Binding a charged helix with an antibody Fv

A helix covered in charged side chains poses a hard problem for a binder. Charged groups are well solvated, and burying them costs energy that new interactions must repay. The site considered here, on 3-deoxy-D-manno-octulosonic acid transferase from Streptomyces, is such a helix together with the loop leading into it. It mixes arginines and acids with a histidine and a little nonpolar surface.

The target sequence, which may be one domain of the protein, is: MTDVVDSDELLRRMHRARACAVEQERAWRSRREELRPTDPEGSREAAVRTIAYEAVLRVLDEVLTPGRNAP

The starting Fv is: VH: QVQLVQSGAEVKKPGASVKVSCKAFGYTFTVYEIHWVRQAPGQGLEWVGWILPETAYTRYAQKFQGRVTMTRDTSISTAYMELSRLRSDDTAVYYCARDEDFGDVQGLAYWGQGTMVTVSS VL: DIQMTQSPSSVSASVGDRVTIACQASQSISSSLNWYQQRPGKAPQLLIYKASSLQSGVPSRFSGSGSGTDFTLTINSLQPEDFATYYCQQSKSSRLTFGGGTKLEIK

Co-folded model of the target and the binder:
């Protein structure tokens, strides 16, 4: 695996990873609220996953901040 | 099932602008790039650019840089391509297309029906 | 940008023939090459991705090979529905490019 990825392609891949992480964070956040009244243990597990994806997003945003400001 | 449905044919004069829409069905609109590819009558395929709907991040072919703008409205799962300062050689069918896989462009597996844009005086 | 050169620009063949279409990149694209079929009046359809992987629903008579700069699409035992125009396309770069196309006509 000597496949070289240029900087434009790397940014593209990071943007796509961010898009997927946002969708995952949204889905787990929604699941947490759905379960809260009937399955508190399941809701708590969903909350952990929500926080995990929030952390992933913070890391990706630190990397992408200059790229995100380029229209 | 994945489907891309485009707006109808346009006739424009040189110097005008055109905005073509592409409405997505059957998948999570925000996580896949929408590509735009055009084909002049009797000619080959020419890539125009792509947009990632989640972030609105774009990349354009160099020949269109400064004349094309790709946008989207995530609330209606619709992507747009606007081409300004039209010339007669912009006459083409414009397709929107979506890739097959996340993380890597592995090919444009899903295509809209195409939108004919005619530029004539 | 990466240039893609297709050859031949057209080919005449009969049902049952084996046809080979070539595609050359101006620089190495590893295996980031896709093949499309376009019938007259229709949108293109993806046939092969990553140089050699068949898209779902594509008949096994289609095959792709190559890596680096030189790639080949082979159609074994042509069928009437295979007479169309074929395009290669690189996805190594964030700016995609297509080959000029190869029109496959009935002899």
């Amino acid at each position: 695996m000597t496949d070289v990825v240029d900087s434009d392609e790397l940014l593209r891949r990071m943007h796509r990873a961010r898009a997927c992480a946002v969708e995952q964070e949204r889905a787990w956040r929604s699941r947490r609220e759905e379960l809260r009244p009937t399955d508190p243990e399941g809701s708590r597990e969903a909350a952990v996953r929500t926080i995990a994806y929030e952390a992933v997003l913070r890391v990706l945003d630190e990397v992408l901040t200059p790229g995100r400001n380029a229209p | 099932q994945v489907q891309l449905v485009q707006s109808g044919a346009e006739v424009k004069k040189p110097g005008a602008s055109v905005k073509v829409s592409c409405k997505a069905f059957g998948y999570t609109f925000t996580v896949y790039e929408i590509h735009w590819v055009r084909q002049a009558p009797g000619q080959g395929l020419e890539w125009v650019g792509w947009i990632l709907p989640e972030t609105a991040y774009t990349r354009y072919a160099q020949k269109f840089q400064g004349r094309v703008t790709m946008t989207r409205d995530t609330s209606i799962s619709t992507a747009y391509m606007e081409l300004s300062r039209l010339r007669s050689d912009d006459t083409a069918v414009y397709y929107c297309a979506r890739d097959e896989d996340f993380g890597d462009v592995q090919g444009l597996a899903y295509w809209g029906q195409g939108t004919m844009v005619t530029v004539s005086s | 940008d990466i240039q893609m050169t297709q050859s031949p620009s057209s080919v005449s063949a009969s049902v049952g023939d084996r046809v080979t279409i070539a595609c050359q990149a101006s620089q190495s694209i590893s295996s980031s090459l896709n093949w499309y079929q376009q019938r007259p009046g229709k949108a293109p359809q993806l046939l092969i991705y990553k140089a050699s992987s068949l898209q779902s629903g594509v008949p096994s008579r289609f095959s792709g090979s190559g890596s680096g700069t030189d790639f080949t699409l082979t159609i074994n035992s042509l069928q009437p529905e295979d007479f169309a125009t074929y395009y290669c396309q690189q996805s190594k770069s964030s700016r995609l490019t297509f080959g000029g196309g190869t029109k496959l006509e009935i002899k």

Numbering runs sequentially along each chain and follows no antibody scheme. Binder residues carry the label VH or VL. All structures and outcomes here are computed predictions, not measurements.

In the starting model, VH E33 forms salt bridges with target R12 and R16 in the middle of the site. CDR-H2 lies along the helix, CDR-H1 reaches target E23 at one end, and CDR-L3 meets target D3 and E9 at the other. Each round alters the running best and is compared with it, and changes carry forward only if the variant ranks better.

Round 1 makes the change VH D104→Y in CDR-H3, where the aspartate has no lasting contact with the target. Predicted binding is essentially unchanged. The tyrosine rests against target R13, but the added contact apparently brings little net benefit, and the aspartate stays.

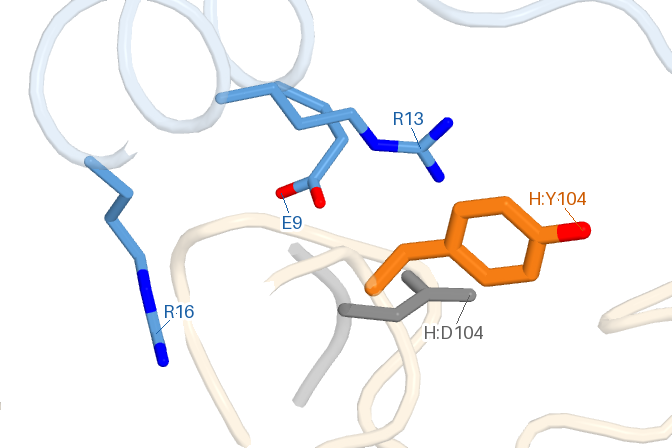
VH D104→Y is shown near target E9, R13 and R16, with the old side chain gray, the new one orange and target residues blue. Dashes in these pictures mark polar contacts in a single prediction; the text counts only contacts that most of the models share.

Round 2 tries VL K92→R in CDR-L3, replacing a lysine that forms a salt bridge with target D3. The variant ranks about the same and is set aside. The arginine only grazes target D3, V4 and E9, which suggests that the original bridge to this loop is worth little.

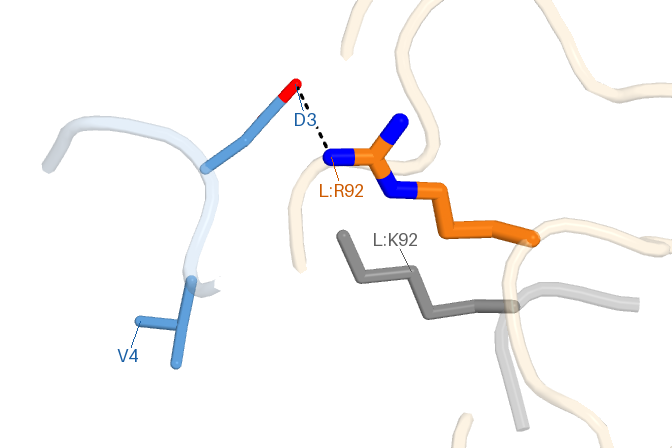
VL K92→R is shown with target D3 and V4.

Round 3 combines VL S93→N and VL S94→D. The first serine lightly brushes target E9 and R12, while the second lies against E9. Together the changes are predicted to improve binding, and both enter the running best. VL N93 remains at the fringe, whereas VL D94 sits against target D8 and R12 and makes a backbone hydrogen bond with E9. The closer fit may outweigh repulsion from target D8, although this round cannot divide the credit between the changes.

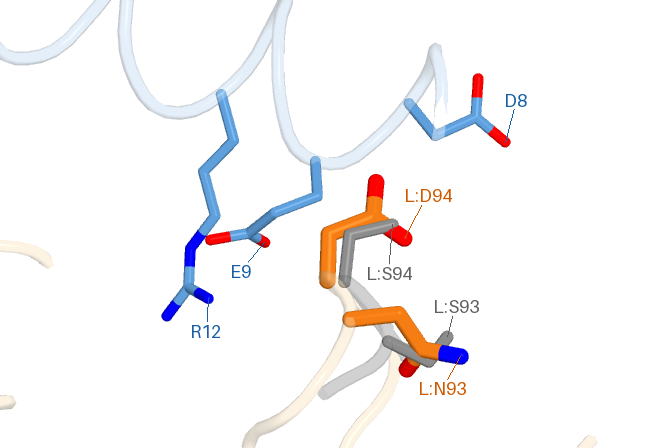
VL S93→N and VL S94→D are shown with target D8, E9 and R12.

In round 4, VH W50→D replaces a CDR-H2 tryptophan that lies against target R12. Predicted binding is sharply reduced, and the model finds no reliable placement for the Fv. An acid might seem a natural partner for arginine, but a broad aromatic ring can support both its aliphatic stem and its flat cationic head. The short aspartate probably cannot replace that surface.

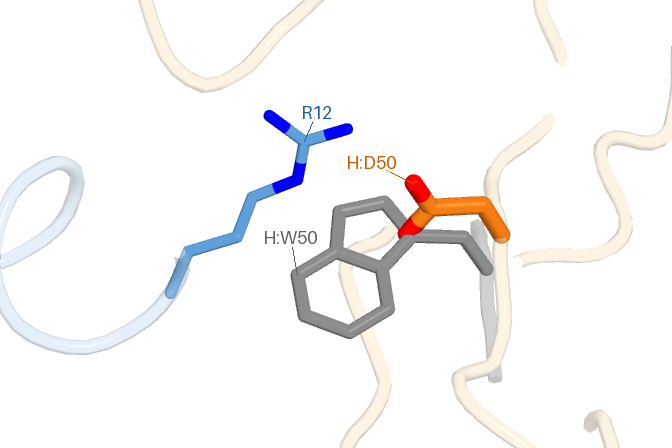
VH W50→D is shown with target R12.

Round 5 pairs VH V31→N in CDR-H1 with VH F102→M in CDR-H3. The valine touches target A19 and E23, and the phenylalanine touches target C20. This variant ranks far worse and has no dependable bound structure. Poorer packing on the less polar part of the helix is a plausible cause, but either change could be responsible.

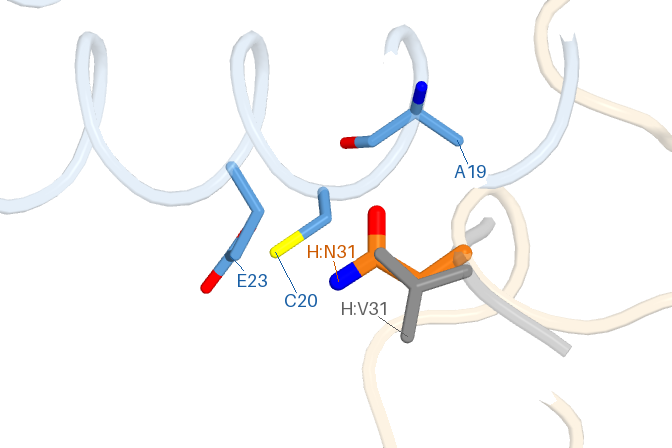
VH V31→N is shown with target A19, C20 and E23.

Round 6 makes VL N93→S, restoring serine where the asparagine only skims target E9 and R12. The change is predicted to impair binding, and the docking becomes uncertain. Since VL D94 is still present, the asparagine appears to contribute in its own right. Its faint contacts do not explain why, though it might influence the shape of the loop.

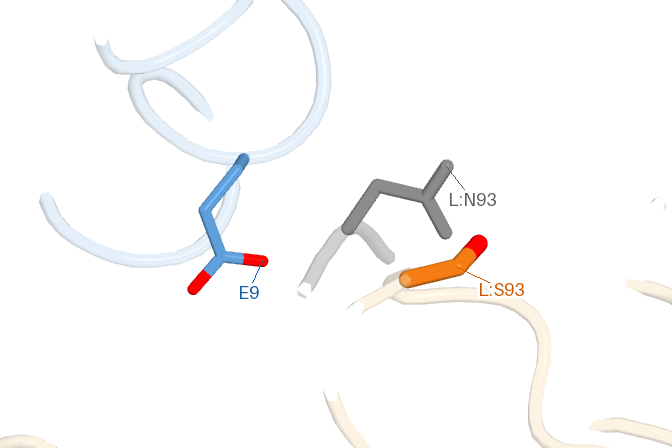
VL N93→S is shown with target E9.

Round 7 introduces VH E33→W in CDR-H1, where the glutamate lies against target R12 and forms salt bridges with both R12 and R16. It is predicted to destabilize the complex severely, and no trustworthy arrangement emerges. Tryptophan removes the charge and adds bulk, and either could account for the result.

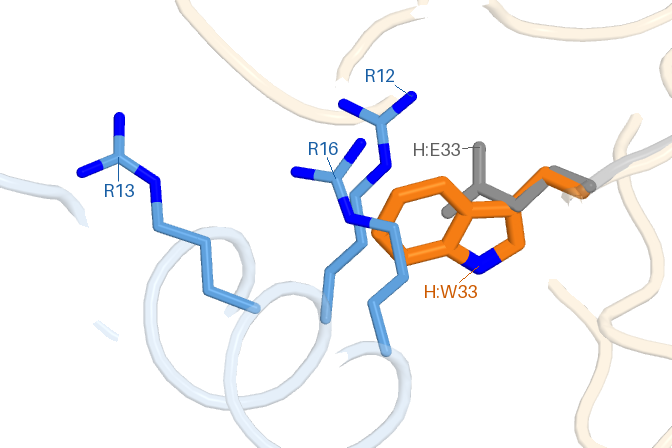
VH E33→W is laid onto the earlier design's pose beside target R12, R13 and R16.

Round 8 tests VH D99→Y in CDR-H3. This aspartate, paired with target R16 at the start, bridges to target R12 in the running best. Predicted binding is reduced. The tyrosine still touches R12 but cannot offset its charge, and VH E33 loses its bridge to target R16. The acids and arginines seem to act as a network, so that disturbing one pairing upsets another.

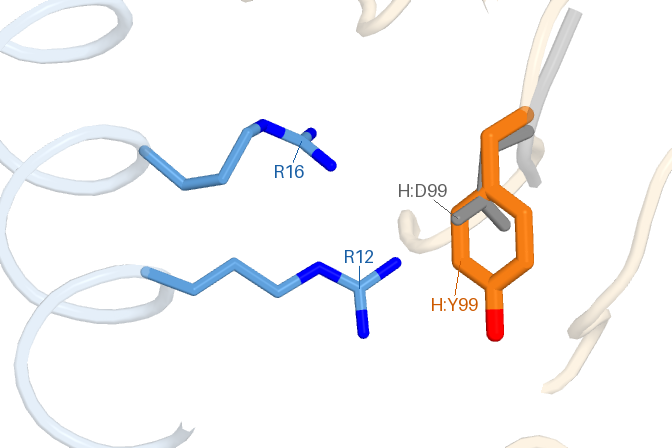
VH D99→Y is shown with target R12 and R16.

In round 9, VH V31→F enlarges the side chain that meets target A19 and E23. The variant ranks far worse, with no well-defined binding mode. Both residues are hydrophobic, so the likely difficulty is shape: a ring may not fit where valine sits close to the helix.

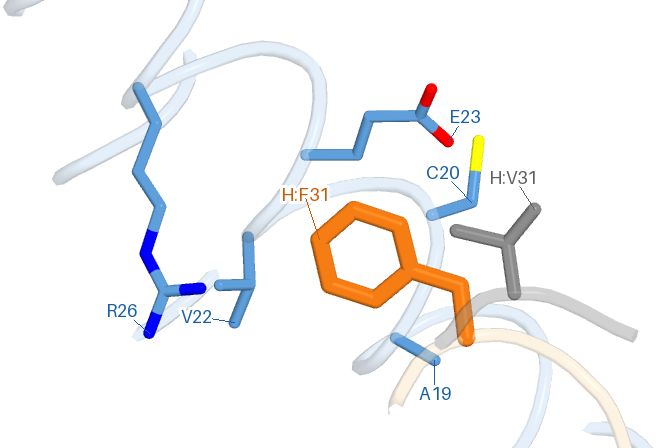
VH V31→F is shown with target A19, C20, V22, E23 and R26.

Round 10 makes VH E33→G, removing the side chain that bridges target R12 and R16. Predicted binding is greatly reduced, and the Fv cannot be placed with confidence. Excess bulk cannot be the cause with glycine. The simplest reading of this round and round 7 is that the arginines need the carboxylate.

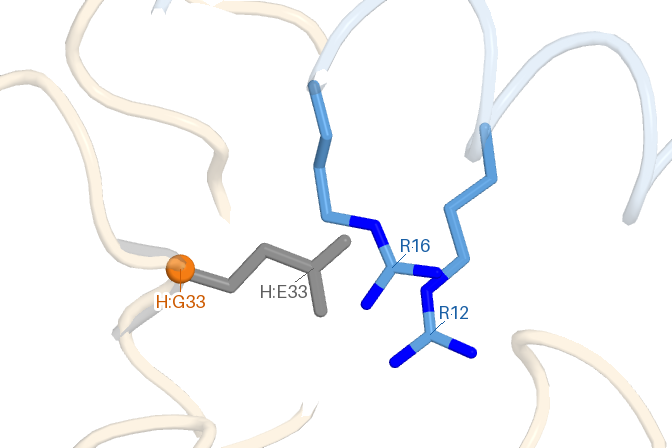
VH E33→G is laid onto the earlier design's pose beside target R12 and R16.

Round 11 tries VH Q106→R, at a CDR-H3 position with no persistent target contact. The change is predicted to stabilize the complex and joins the two VL changes in the running best. The new arginine lies against target R12 despite their like charges, and VH V31 gains a backbone hydrogen bond with target R16. Meanwhile VH D99 loses its bridge to target R12, and VH D101 and VH F102 lose their packing against target R16 and C20, respectively. Arginines can stack when nearby acids offset their charge, which may apply here, but the gain could also come from the wider rearrangement.

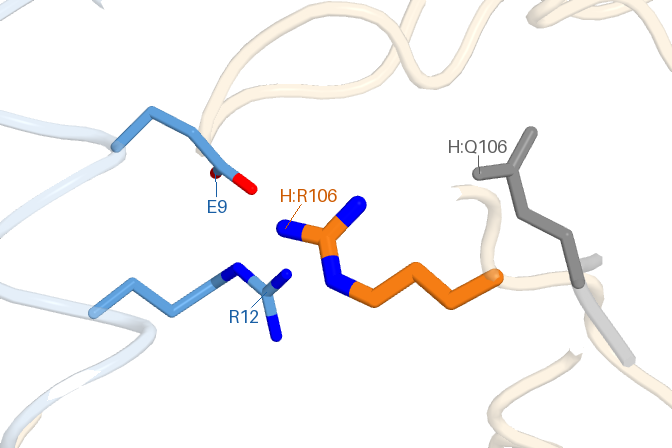
VH Q106→R is shown with target E9 and R12.

Round 12 makes VH V31→A. The valine now contacts target A19, C20 and E23, besides its backbone hydrogen bond with R16. The change is predicted to impair binding greatly, leaving no credible docked structure. With both a smaller and a larger nonpolar residue disfavored, this position appears to need something close to valine's size and shape.

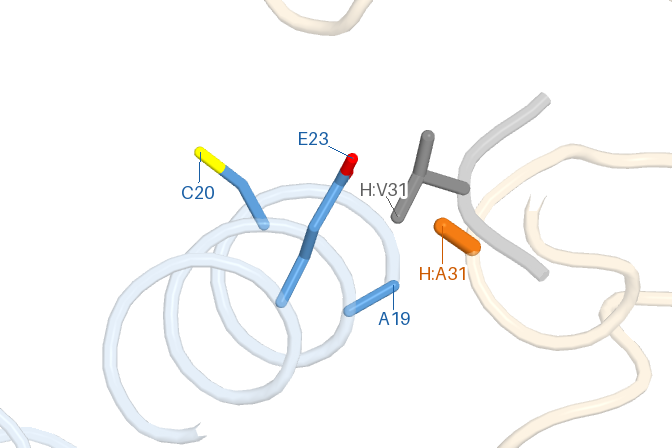
VH V31→A is shown with target A19, C20 and E23.

Round 13 combines VH Y57→N with VL K92→P. The CDR-H2 tyrosine covers target L11 and H15, and the lysine bridges to target D3. The pair ranks far worse, and the model does not settle on a complex. Asparagine gives up aromatic surface, while proline removes a charge and may distort CDR-L3, but these possible causes cannot be separated.

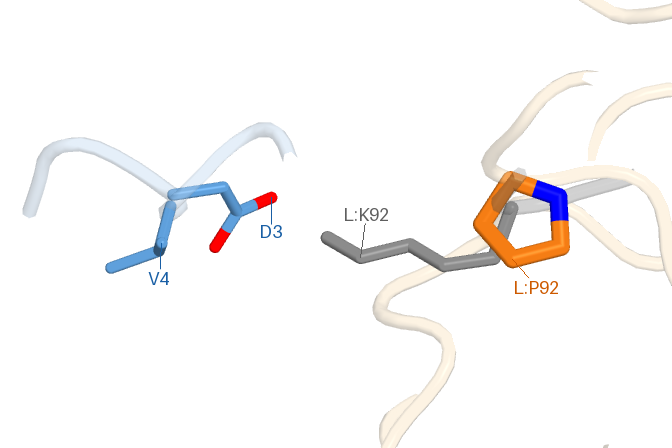
VL K92→P is laid onto the earlier design's pose beside target D3 and V4.

In round 14, VH E54→T replaces a CDR-H2 glutamate that bridges to target R18 and rests on target A19 and V22. Predicted binding is reduced. Threonine keeps only the A19 contact, and VH E33 loses its bridge to target R16. Removing a negative charge beside this basic stretch is a likely cause.

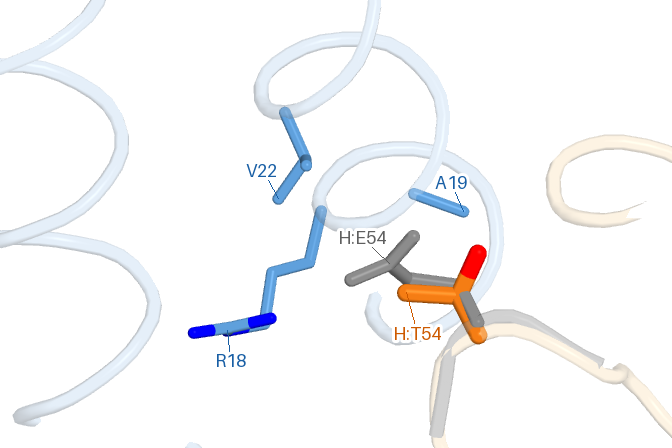
VH E54→T is shown with target R18, A19 and V22.

Round 15 tests the neighboring change VH T55→D, where the threonine hydrogen-bonds to target H15. The variant ranks far better and becomes the running best. Aspartate bonds to the same histidine, so the contacts alone do not explain so large a gain. A carboxylate may accept that hydrogen bond more strongly, and may also benefit from the positive charge of nearby target R18.

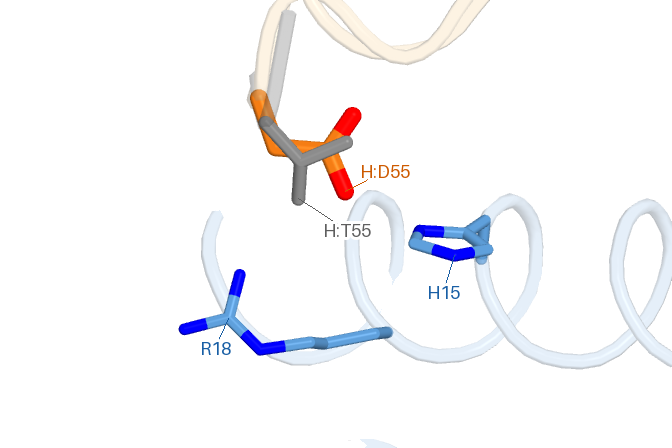
VH T55→D is shown with target H15 and R18.

Round 16 pairs VH L52→F with VH D101→N. The leucine nestles among target H15, R16 and A19, while the aspartate makes only marginal contact with R16. Together they are predicted to destabilize the complex strongly, and the bound geometry is unresolved. Crowding by the phenylalanine is plausible, but the lost charge may matter too.

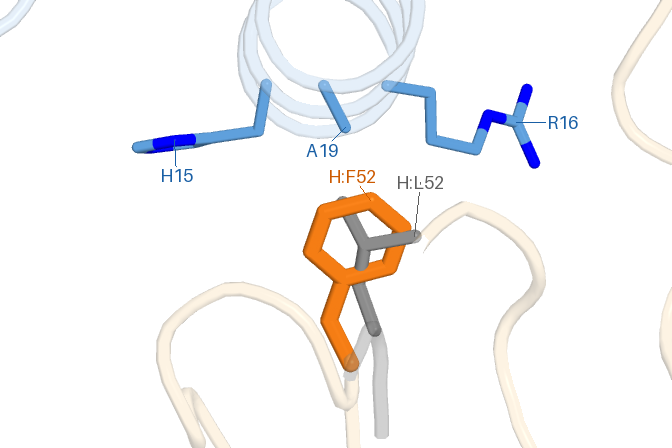
VH L52→F is shown with target H15, R16 and A19.

Round 17 makes VH E54→D. In the running best, the glutamate touches target A19 and V22 but no longer bridges to R18. Predicted binding is about unchanged, so glutamate stays. Aspartate keeps the A19 contact and trades V22 for a salt bridge with R18. Set beside the threonine result, this suggests that negative charge matters more here than length or any particular bridge.

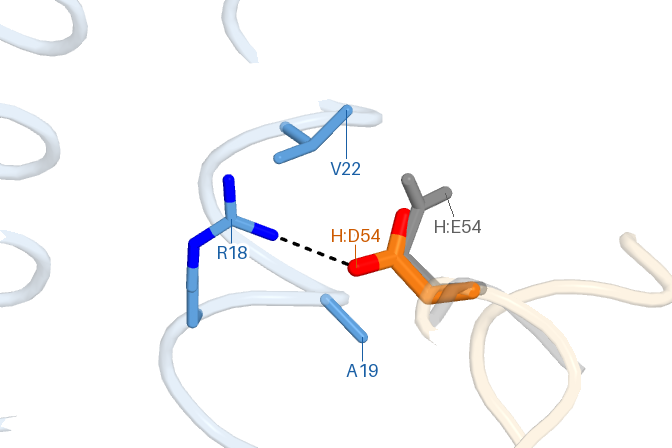
VH E54→D is shown with target R18, A19 and V22.

Round 18 combines VL K92→H and VL D94→N. The lysine now only brushes target D3, V4 and E9. The aspartate lies against target D8 and R12 and keeps its backbone hydrogen bond with E9, close to the like charges of target D6 and D8. This variant ranks worse. The histidine grazes target D3, and the asparagine touches D8 and bonds to its backbone but gives up R12 and E9. VH R59 also loses its packing against target D8. These losses may outweigh any relief from repulsion, though neither change is tested alone.

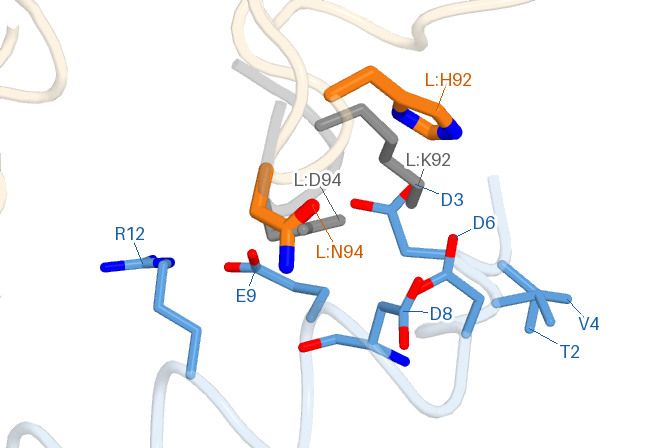
VL K92→H and VL D94→N are shown with target D3, D6, D8, E9 and R12.

The best design overall is therefore the one from round 15, carrying VH T55→D, VH Q106→R, VL S93→N and VL S94→D. It ranks far better than the start, and its interface is confidently modelled, with VH R106 now also forming a salt bridge to target E9.

Its sequence is: VH: QVQLVQSGAEVKKPGASVKVSCKAFGYTFTVYEIHWVRQAPGQGLEWVGWILPEDAYTRYAQKFQGRVTMTRDTSISTAYMELSRLRSDDTAVYYCARDEDFGDVRGLAYWGQGTMVTVSS VL: DIQMTQSPSSVSASVGDRVTIACQASQSISSSLNWYQQRPGKAPQLLIYKASSLQSGVPSRFSGSGSGTDFTLTINSLQPEDFATYYCQQSKNDRLTFGGGTKLEIK

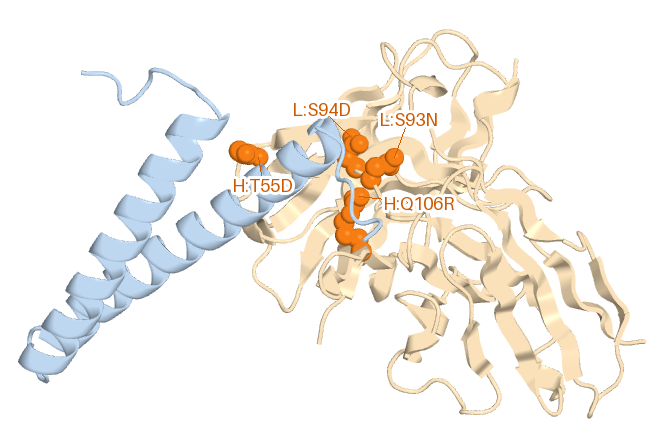
The whole final complex is shown with the target pale blue, the binder pale orange and the side chains that differ from the start as orange spheres.

Against this target, the predictions favor acids facing the basic middle of the helix. VH E33 and VH D99 serve target R12 and R16, VH D55 hydrogen-bonds to target H15, and either acid suits VH 54 near target R18. They also favor closely fitted packing around those charges, with tryptophan at VH 50 against target R12 and valine at VH 31 against target C20 and E23. VH L52 and VH Y57 seem worth keeping beside target H15, although that evidence comes only from paired changes.

Toward the acidic end of the site, the favored design places VH R59 against target D8 and VH R106 against target E9, with VL N93 and VL D94 alongside. VH 104 tolerates tyrosine and VL 92 tolerates arginine, without predicted gain. The predictions argue against neutralizing the central acids, resizing VH V31, or exchanging the ring of VH W50 for a short acid simply because its partner is an arginine.